# Tuning a minibinder against Cas2, swap by swap

The starting design is a helical minibinder of 85 residues that rests its first two helices against a mostly helical patch of its target, the CRISPR-associated endoribonuclease Cas2 from Chloroflexota. All structures here are computational predictions, and every outcome is calculated from their interfaces, not measured.

Target: MNRVIVTYDITDDKARKKISDCCLDYGLDRHQFSVFSGLLKPIHLRALAKALEPLTETGQVLIIQIAADDWEKRIEIGARP

Starting binder: SSDDILVDILNLVHKMLSGVPSEIKFRAMDELAPIVESFSEKEQKKVKKKLRSQAEKVKGLSPEERARIFYAILRELRKMKRRRQ

The two are predicted to dock like this:
Amino acid sequence: MNRVIVTYDITDDKARKKISDCCLDYGLDRHQFSVFSGLLKPIHLRALAKALEPLTETGQVLIIQIAADDWEKRIEIGARP
Amino acid sequence: SSDDILVDILNLVHKMLSGVPSEIKFRAMDELAPIVESFSEKEQKKVKKKLRSQAEKVKGLSPEERARIFYAILRELRKMKRRRQ
Repeated sequence: MNRVIVTYDITDDKARKKISDCCLDYGLDRHQFSVFSGLLKPIHLRALAKALEPLTETGQVLIIQIAADDWEKRIEIGARP
Repeated sequence: SSDDILVDILNLVHKMLSGVPSEIKFRAMDELAPIVESFSEKEQKKVKKKLRSQAEKVKGLSPEERARIFYAILRELRKMKRRRQ
């Protein structure tokens, strides 16, 4: 299992809400308004990605897989939302 | 492909179990996957069609009722696998 980061830039408000709800339903944690992260098995990541595809008409979703060691080295600056 | 059908089925299960804790949803998806993989592609398409219909029918039901309905379906699919052996 690797950590995934989901980030999106979606103009349509309804689609943006659906993306955030979907991320929460997949057990991801919100890190910023349009940034989620969590641990997913490969097959569940593929299911999430496919569920998000129809919501991208007014923008893009980026999903990055990060090794645990690299995630632990992350730097967070500023207050958390 | 059959991998695409499995992913579609798993998405329908996740949708059907909306509001159920994510750990339980992942367990449900993991329980279903090997059963579906044992079926022919024709049978997998039938399962996908049934789950699409059920995901619509469970809208408005509680997470507990959704889980109960899903596990009844899983039980039937396990019976179906057994009869084909």

On the binder's first helix, D3 and D8 form salt bridges with target R46 and K50, while V7 and L10 cover the stretch from target I43 to K50. Binder N11 hydrogen-bonds to target Y26 and the backbone of A47, and binder H14 lies against target D25 and Y26. The second helix contributes K25, F26, M29 and D30. Each variant is compared with the template, the best design so far.

## What does D8Y/K25Y do?

The modelled interaction gets weaker. The tyrosines replace an acid paired with target K50 and a lysine bonded to the backbone of target D25. The variant has no reliable placement, so neither swap can be singled out.

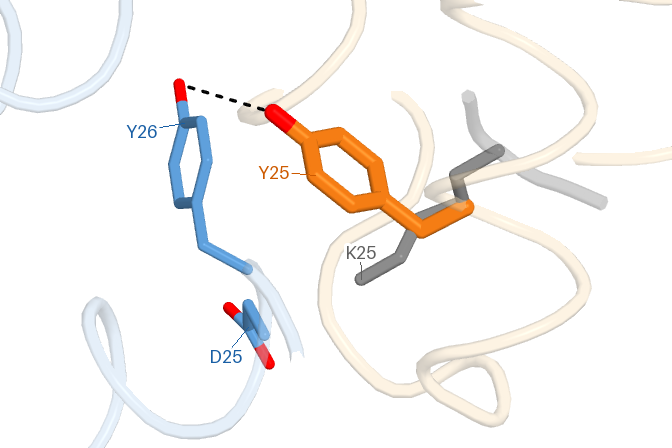
Binder K25Y near target D25 and Y26, with the old side chain gray, the new one orange and target residues blue. Only one of the repeated predictions is pictured each time, with dashes for its possible hydrogen bonds; the discussion ignores those that don't recur across predictions.

## How does D8W/F26E fare?

It weakens the modelled interaction, and the binder's position becomes uncertain. Besides removing the partner of target K50, it puts a charge where a ring lay against target Y26, L40 and H44, plausibly a poor trade on a largely nonpolar surface.

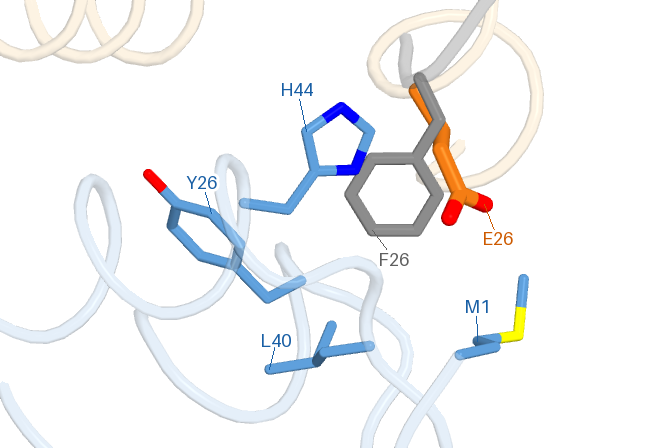
Binder F26E with target M1, Y26, L40 and H44.

## What about D8S alone?

The modelled interaction gets stronger, and this variant becomes the template. Serine gives up the salt bridge and only grazes target K50, so the contacts do not explain the gain.

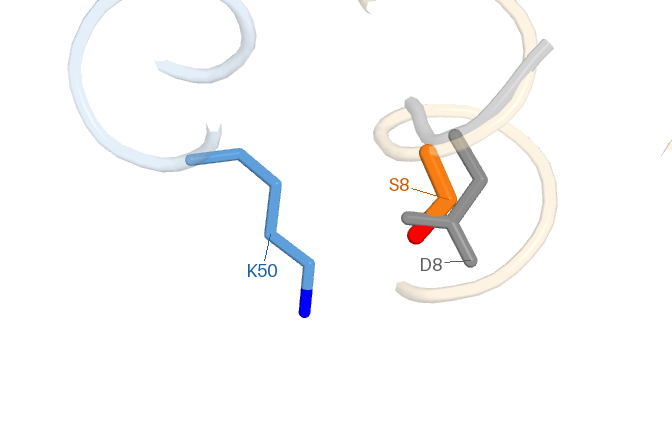
Binder D8S beside target K50.

## What comes of V7A/H14L?

A weaker modelled interaction, with no dependable pose. Alanine offers less surface than the valine resting on target R46 and K50, and leucine cannot make histidine's hydrogen bond to the backbone of target D25. Either could matter.

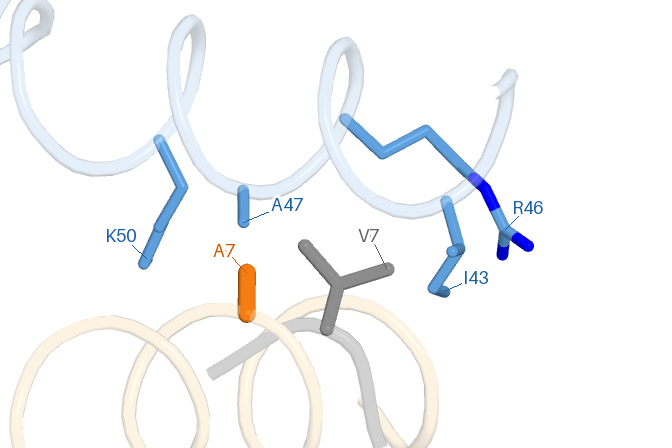
Binder V7A with target I43, R46, A47 and K50.

## Does D3E make a difference?

The modelled interaction is about the same, so the template keeps D3. The longer glutamate retains the salt bridge to target R46 and adds some packing against it, suggesting that either acid serves here.

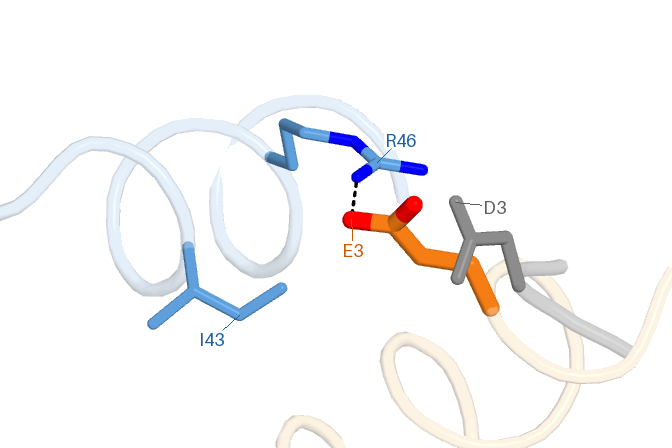
Binder D3E with target I43 and R46.

## Where does S8M/L10G lead?

To a far weaker modelled interaction and no trustworthy placement. Binder S8 hardly meets the target, but L10 leans on target I43. Glycine removes that side chain and tends to loosen helices, a likely cause, though the swaps are not separated.

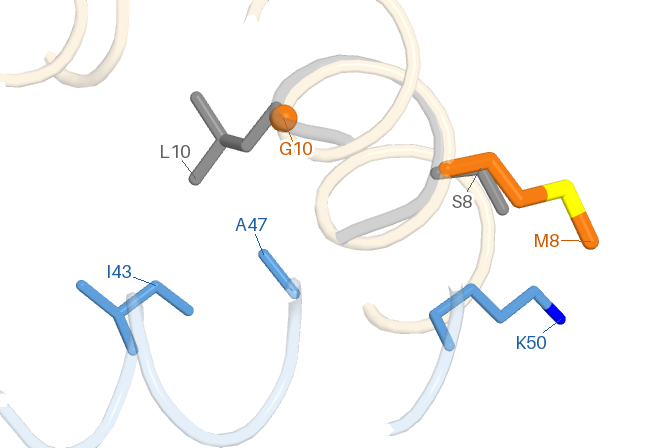
Binder L10G and S8M, laid onto the template's pose, with target I43, A47 and K50.

## What is the effect of E43D?

The modelled interaction holds steady, and the swap is not kept. Binder position 43 is on the third helix, where neither acid makes lasting contact with the target.

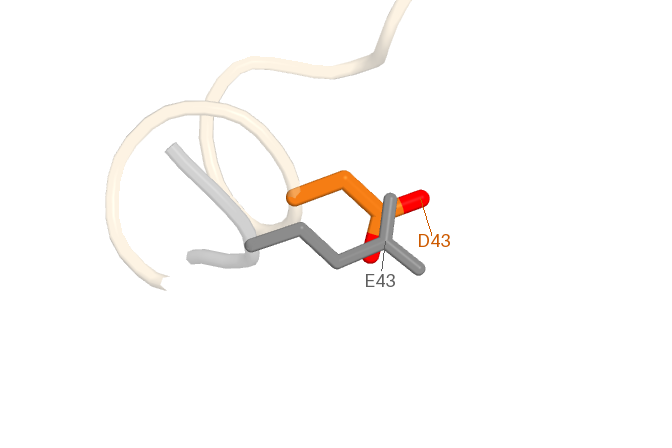
Binder E43D, with no target residue close enough to draw.

## How does S8Y/H14V compare?

The modelled interaction is essentially unchanged, and the template stays. The new tyrosine finds no consistent partner. Valine still sits against target D25 and Y26 without histidine's hydrogen bond, while binder V7 picks up target A47. That bond appears dispensable, at least in this pairing.

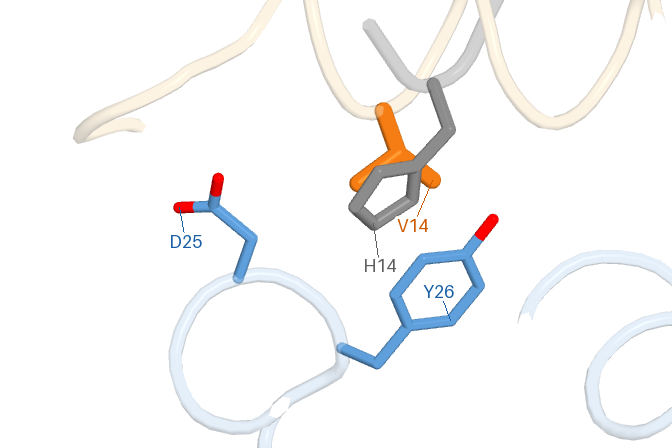
Binder H14V with target D25 and Y26.

## What happens with F26S/Q54K?

The modelled interaction weakens, leaving no clear pose. Binder Q54, on the third helix, has no regular target contact, so suspicion falls on losing the ring that covers target Y26, L40 and H44.

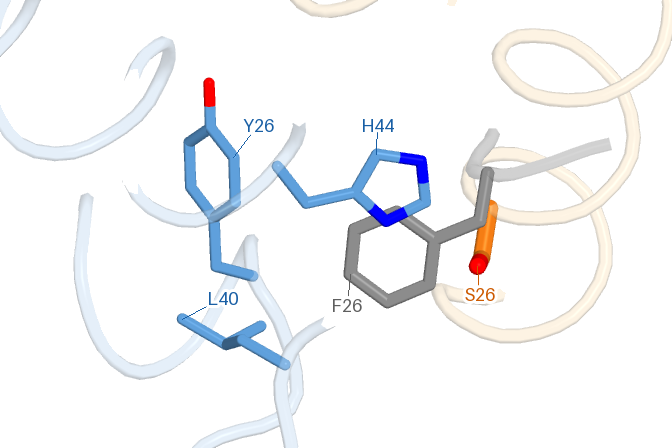
Binder F26S with target Y26, L40 and H44.

## And F26Y/M29N?

This pair gives a weaker modelled interaction and an unresolved placement. Tyrosine adds a hydroxyl to the binder's ring, and asparagine replaces the methionine lying on target H44. Added polarity may suit this patch poorly, but either swap could be responsible.

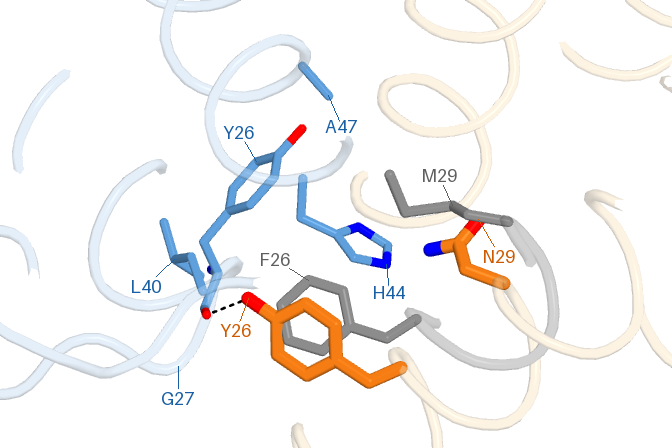
Binder F26Y and M29N with target Y26, G27, L40, H44 and A47.

## What does H14R/A72G do?

The modelled interaction gets far stronger, and both swaps enter the template. Where histidine bonded to the backbone of target D25, arginine forms a salt bridge with its side chain and reaches target C22. The first helix's contacts shift too: binder L6 takes over target I43 from binder L10, which joins V7 on target A47. Binder F26 leaves target L40.

Position 72, on the binder's fourth helix, has no stable target contact before or after. The new charge pair is therefore the likelier cause, although arginine is not added alone.

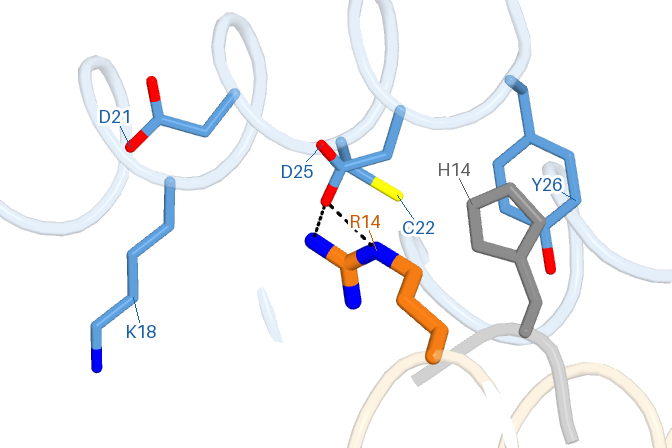
Binder H14R with target K18, D21, C22, D25 and Y26.

## How does D3F/D30M turn out?

The modelled interaction comes out weaker. Phenylalanine lies against target I43 and R46 but forfeits the salt bridge to the latter. Methionine only brushes target H44, whereas binder D30 hydrogen-bonded to it and paired with target K41. The new packing apparently cannot repay those polar losses.

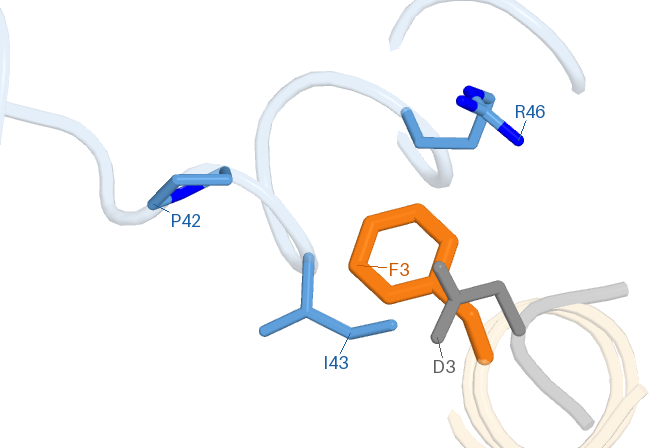
Binder D3F with target P42, I43 and R46.

## What about R14F?

This single swap makes the modelled interaction far weaker. The ring rests on target D25 and Y26, but the salt bridge and the contact with target C22 disappear, and binder L10 returns to target I43. This supports arginine's role in the earlier gain: its charge and reach seem to count for more than bulk.

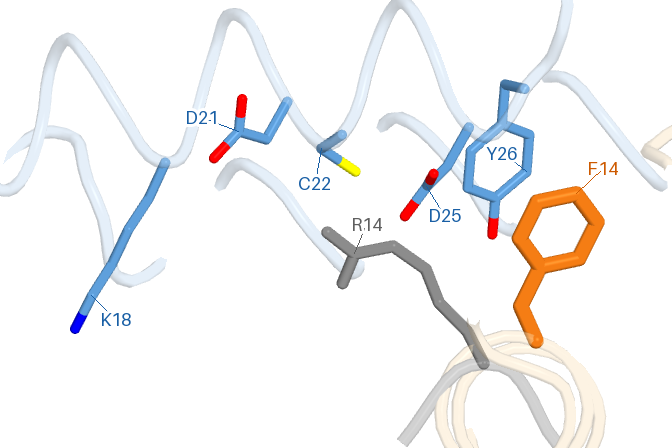
Binder R14F with target K18, D21, C22, D25 and Y26.

## What follows from F26S/M29I?

A far weaker modelled interaction. Binder F26 now covers target Y26, G27 and H44, a surface serine only skims. At binder position 29, methionine's contact with target Y26 gives way to isoleucine's with H44. Binder R14 also loses its packing on target C22 and D25, so the cost may spread beyond the swapped sites.

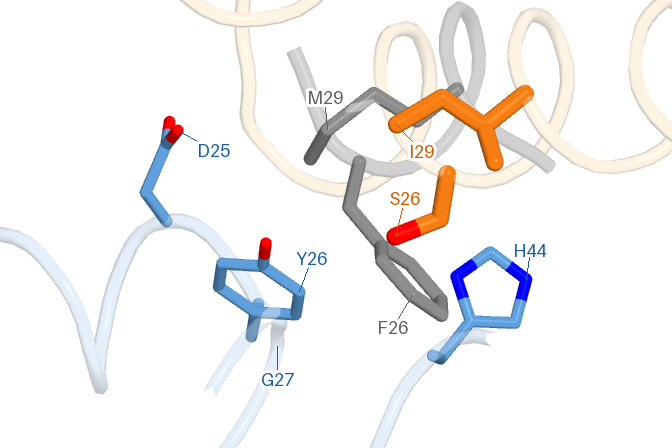
Binder F26S and M29I with target D25, Y26, G27 and H44.

## How does N11P/R14M fare?

The modelled interaction gets weaker. Proline touches target A47, K50 and A51, but lacks asparagine's hydrogen bonds and can strain a helix. Methionine lies along target D25 and Y26 with no charge to pair with the acid. Both swaps could contribute.

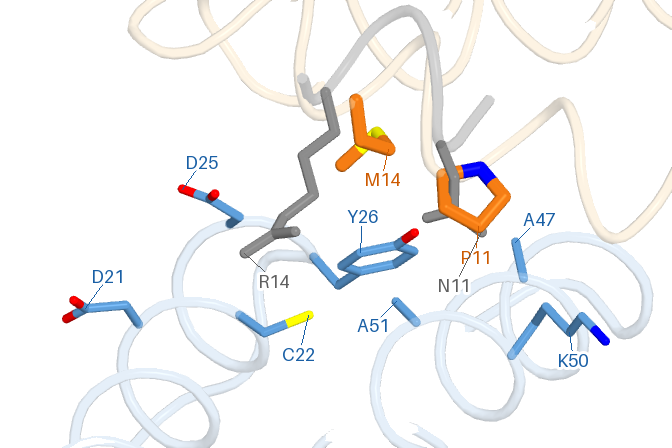
Binder N11P and R14M with target D21, C22, D25, Y26, A47, K50 and A51.

## Does S22W change anything?

It leaves the modelled interaction far weaker, with no credible pose. In the template, this second-helix serine nestles against target L24 and D25 and hydrogen-bonds to the latter. Tryptophan is probably too large for the space.

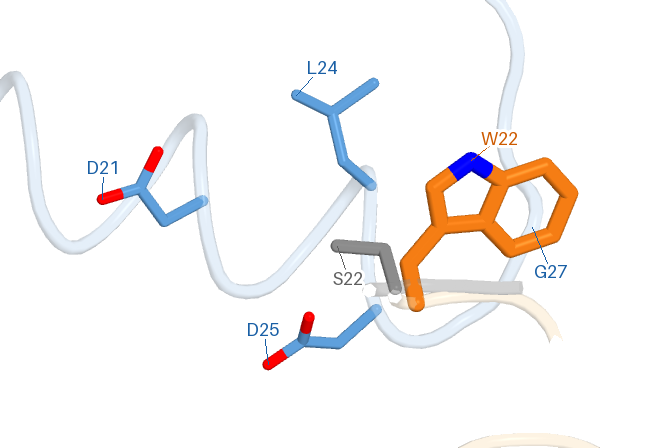
Binder S22W with target D21, L24, D25 and G27.

## What happens with K25R/F26I?

The modelled interaction weakens. Arginine keeps lysine's salt bridge to target D25 and adds a bond to its backbone, but isoleucine holds only target Y26, letting go of G27 and H44. Binder S22 also loses its hydrogen bond and its contact with target L24. These losses may outweigh the added bond.

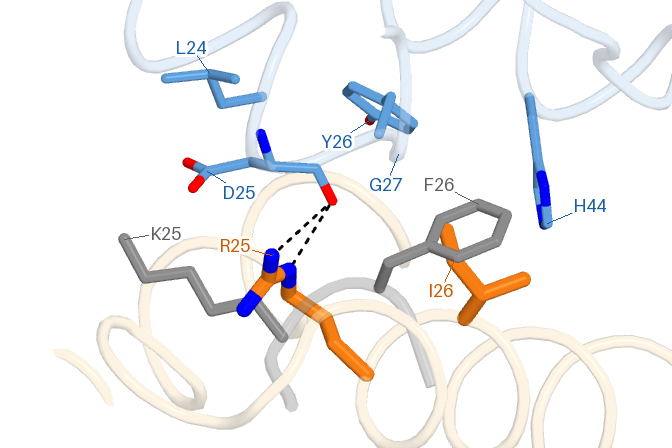
Binder F26I and K25R with target L24, D25, Y26, G27 and H44.

## Where does S8D/F26S lead?

To a stronger modelled interaction, so both swaps are carried forward. Aspartate restores the salt bridge with target K50. With the ring gone, the backbone of binder S26 hydrogen-bonds to the backbone of target D25. Binder D3 and V7 gain target I43 and binder L10 gains target H44, while the salt bridge to target K41 is lost.

Both choices fare worse earlier: serine beats aspartate at binder position 8, and F26S appears in two losing pairs. Perhaps a small residue allows a closer fit when binder R14 and M29 are both present, but no variant separates that from the restored charge.

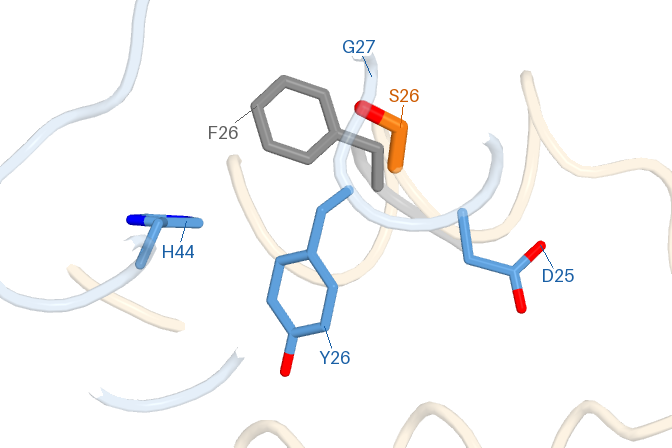
Binder F26S with target D25, Y26, G27 and H44.

## What does D4S/V7L do?

It makes the modelled interaction weaker. Serine drops binder D4's salt bridge with target R46 and scarcely reaches K50. Leucine keeps valine's contacts with target R46, A47 and K50 but misses I43, and binder L10 leaves target H44 and A47. Lost charge, extra bulk or both may be to blame.

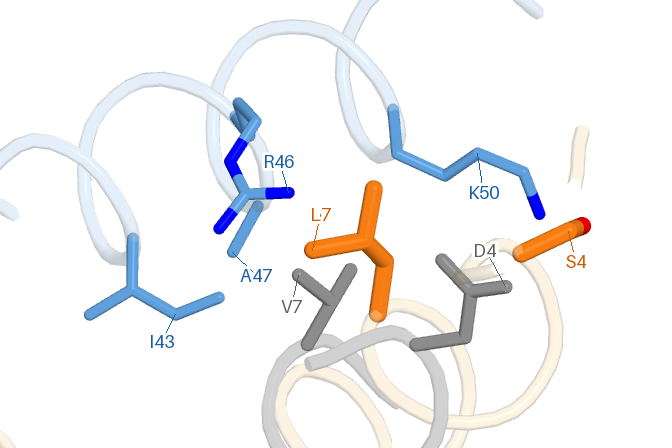
Binder V7L and D4S with target I43, R46, A47 and K50.

## What does this target want from a binder?

The best design is the S8D/F26S variant, which differs from the start by H14R/F26S/A72G. Its modelled interaction is far stronger than the starting design's, and its interface is predicted with confidence.

Final binder: SSDDILVDILNLVRKMLSGVPSEIKSRAMDELAPIVESFSEKEQKKVKKKLRSQAEKVKGLSPEERARIFYGILRELRKMKRRRQ

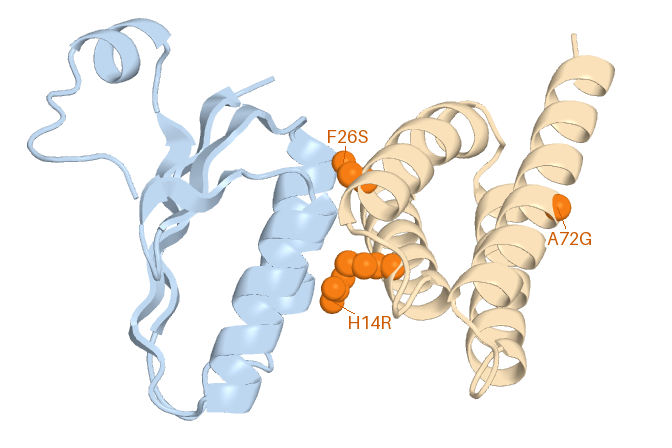
The final complex, with the target pale blue, the binder pale orange and side chains that differ from the start as orange spheres.

The predictions favor a binder that surrounds target D25. Arginine at binder position 14 has the clearest support, joined by a positive K25, a small hydrogen-bonding S22 and the backbone of S26. Along the first helix, they favor acids at positions 3 and 4 facing target R46, and nonpolar L6, V7 and L10 over the surface around target I43 and A47. Binder N11 and D30 supply hydrogen bonds, and binder M29 covers target Y26, though most of these positions are tested only in pairs, and L6 not at all.

The predictions disfavor phenylalanine at binder position 14 and tryptophan at 22, and suggest avoiding glycine or proline on the first helix's contact face. Binder positions 8 and 26 depend on their surroundings: aspartate and serine come out ahead together, alongside R14 and M29, and should not be assumed to help in another template.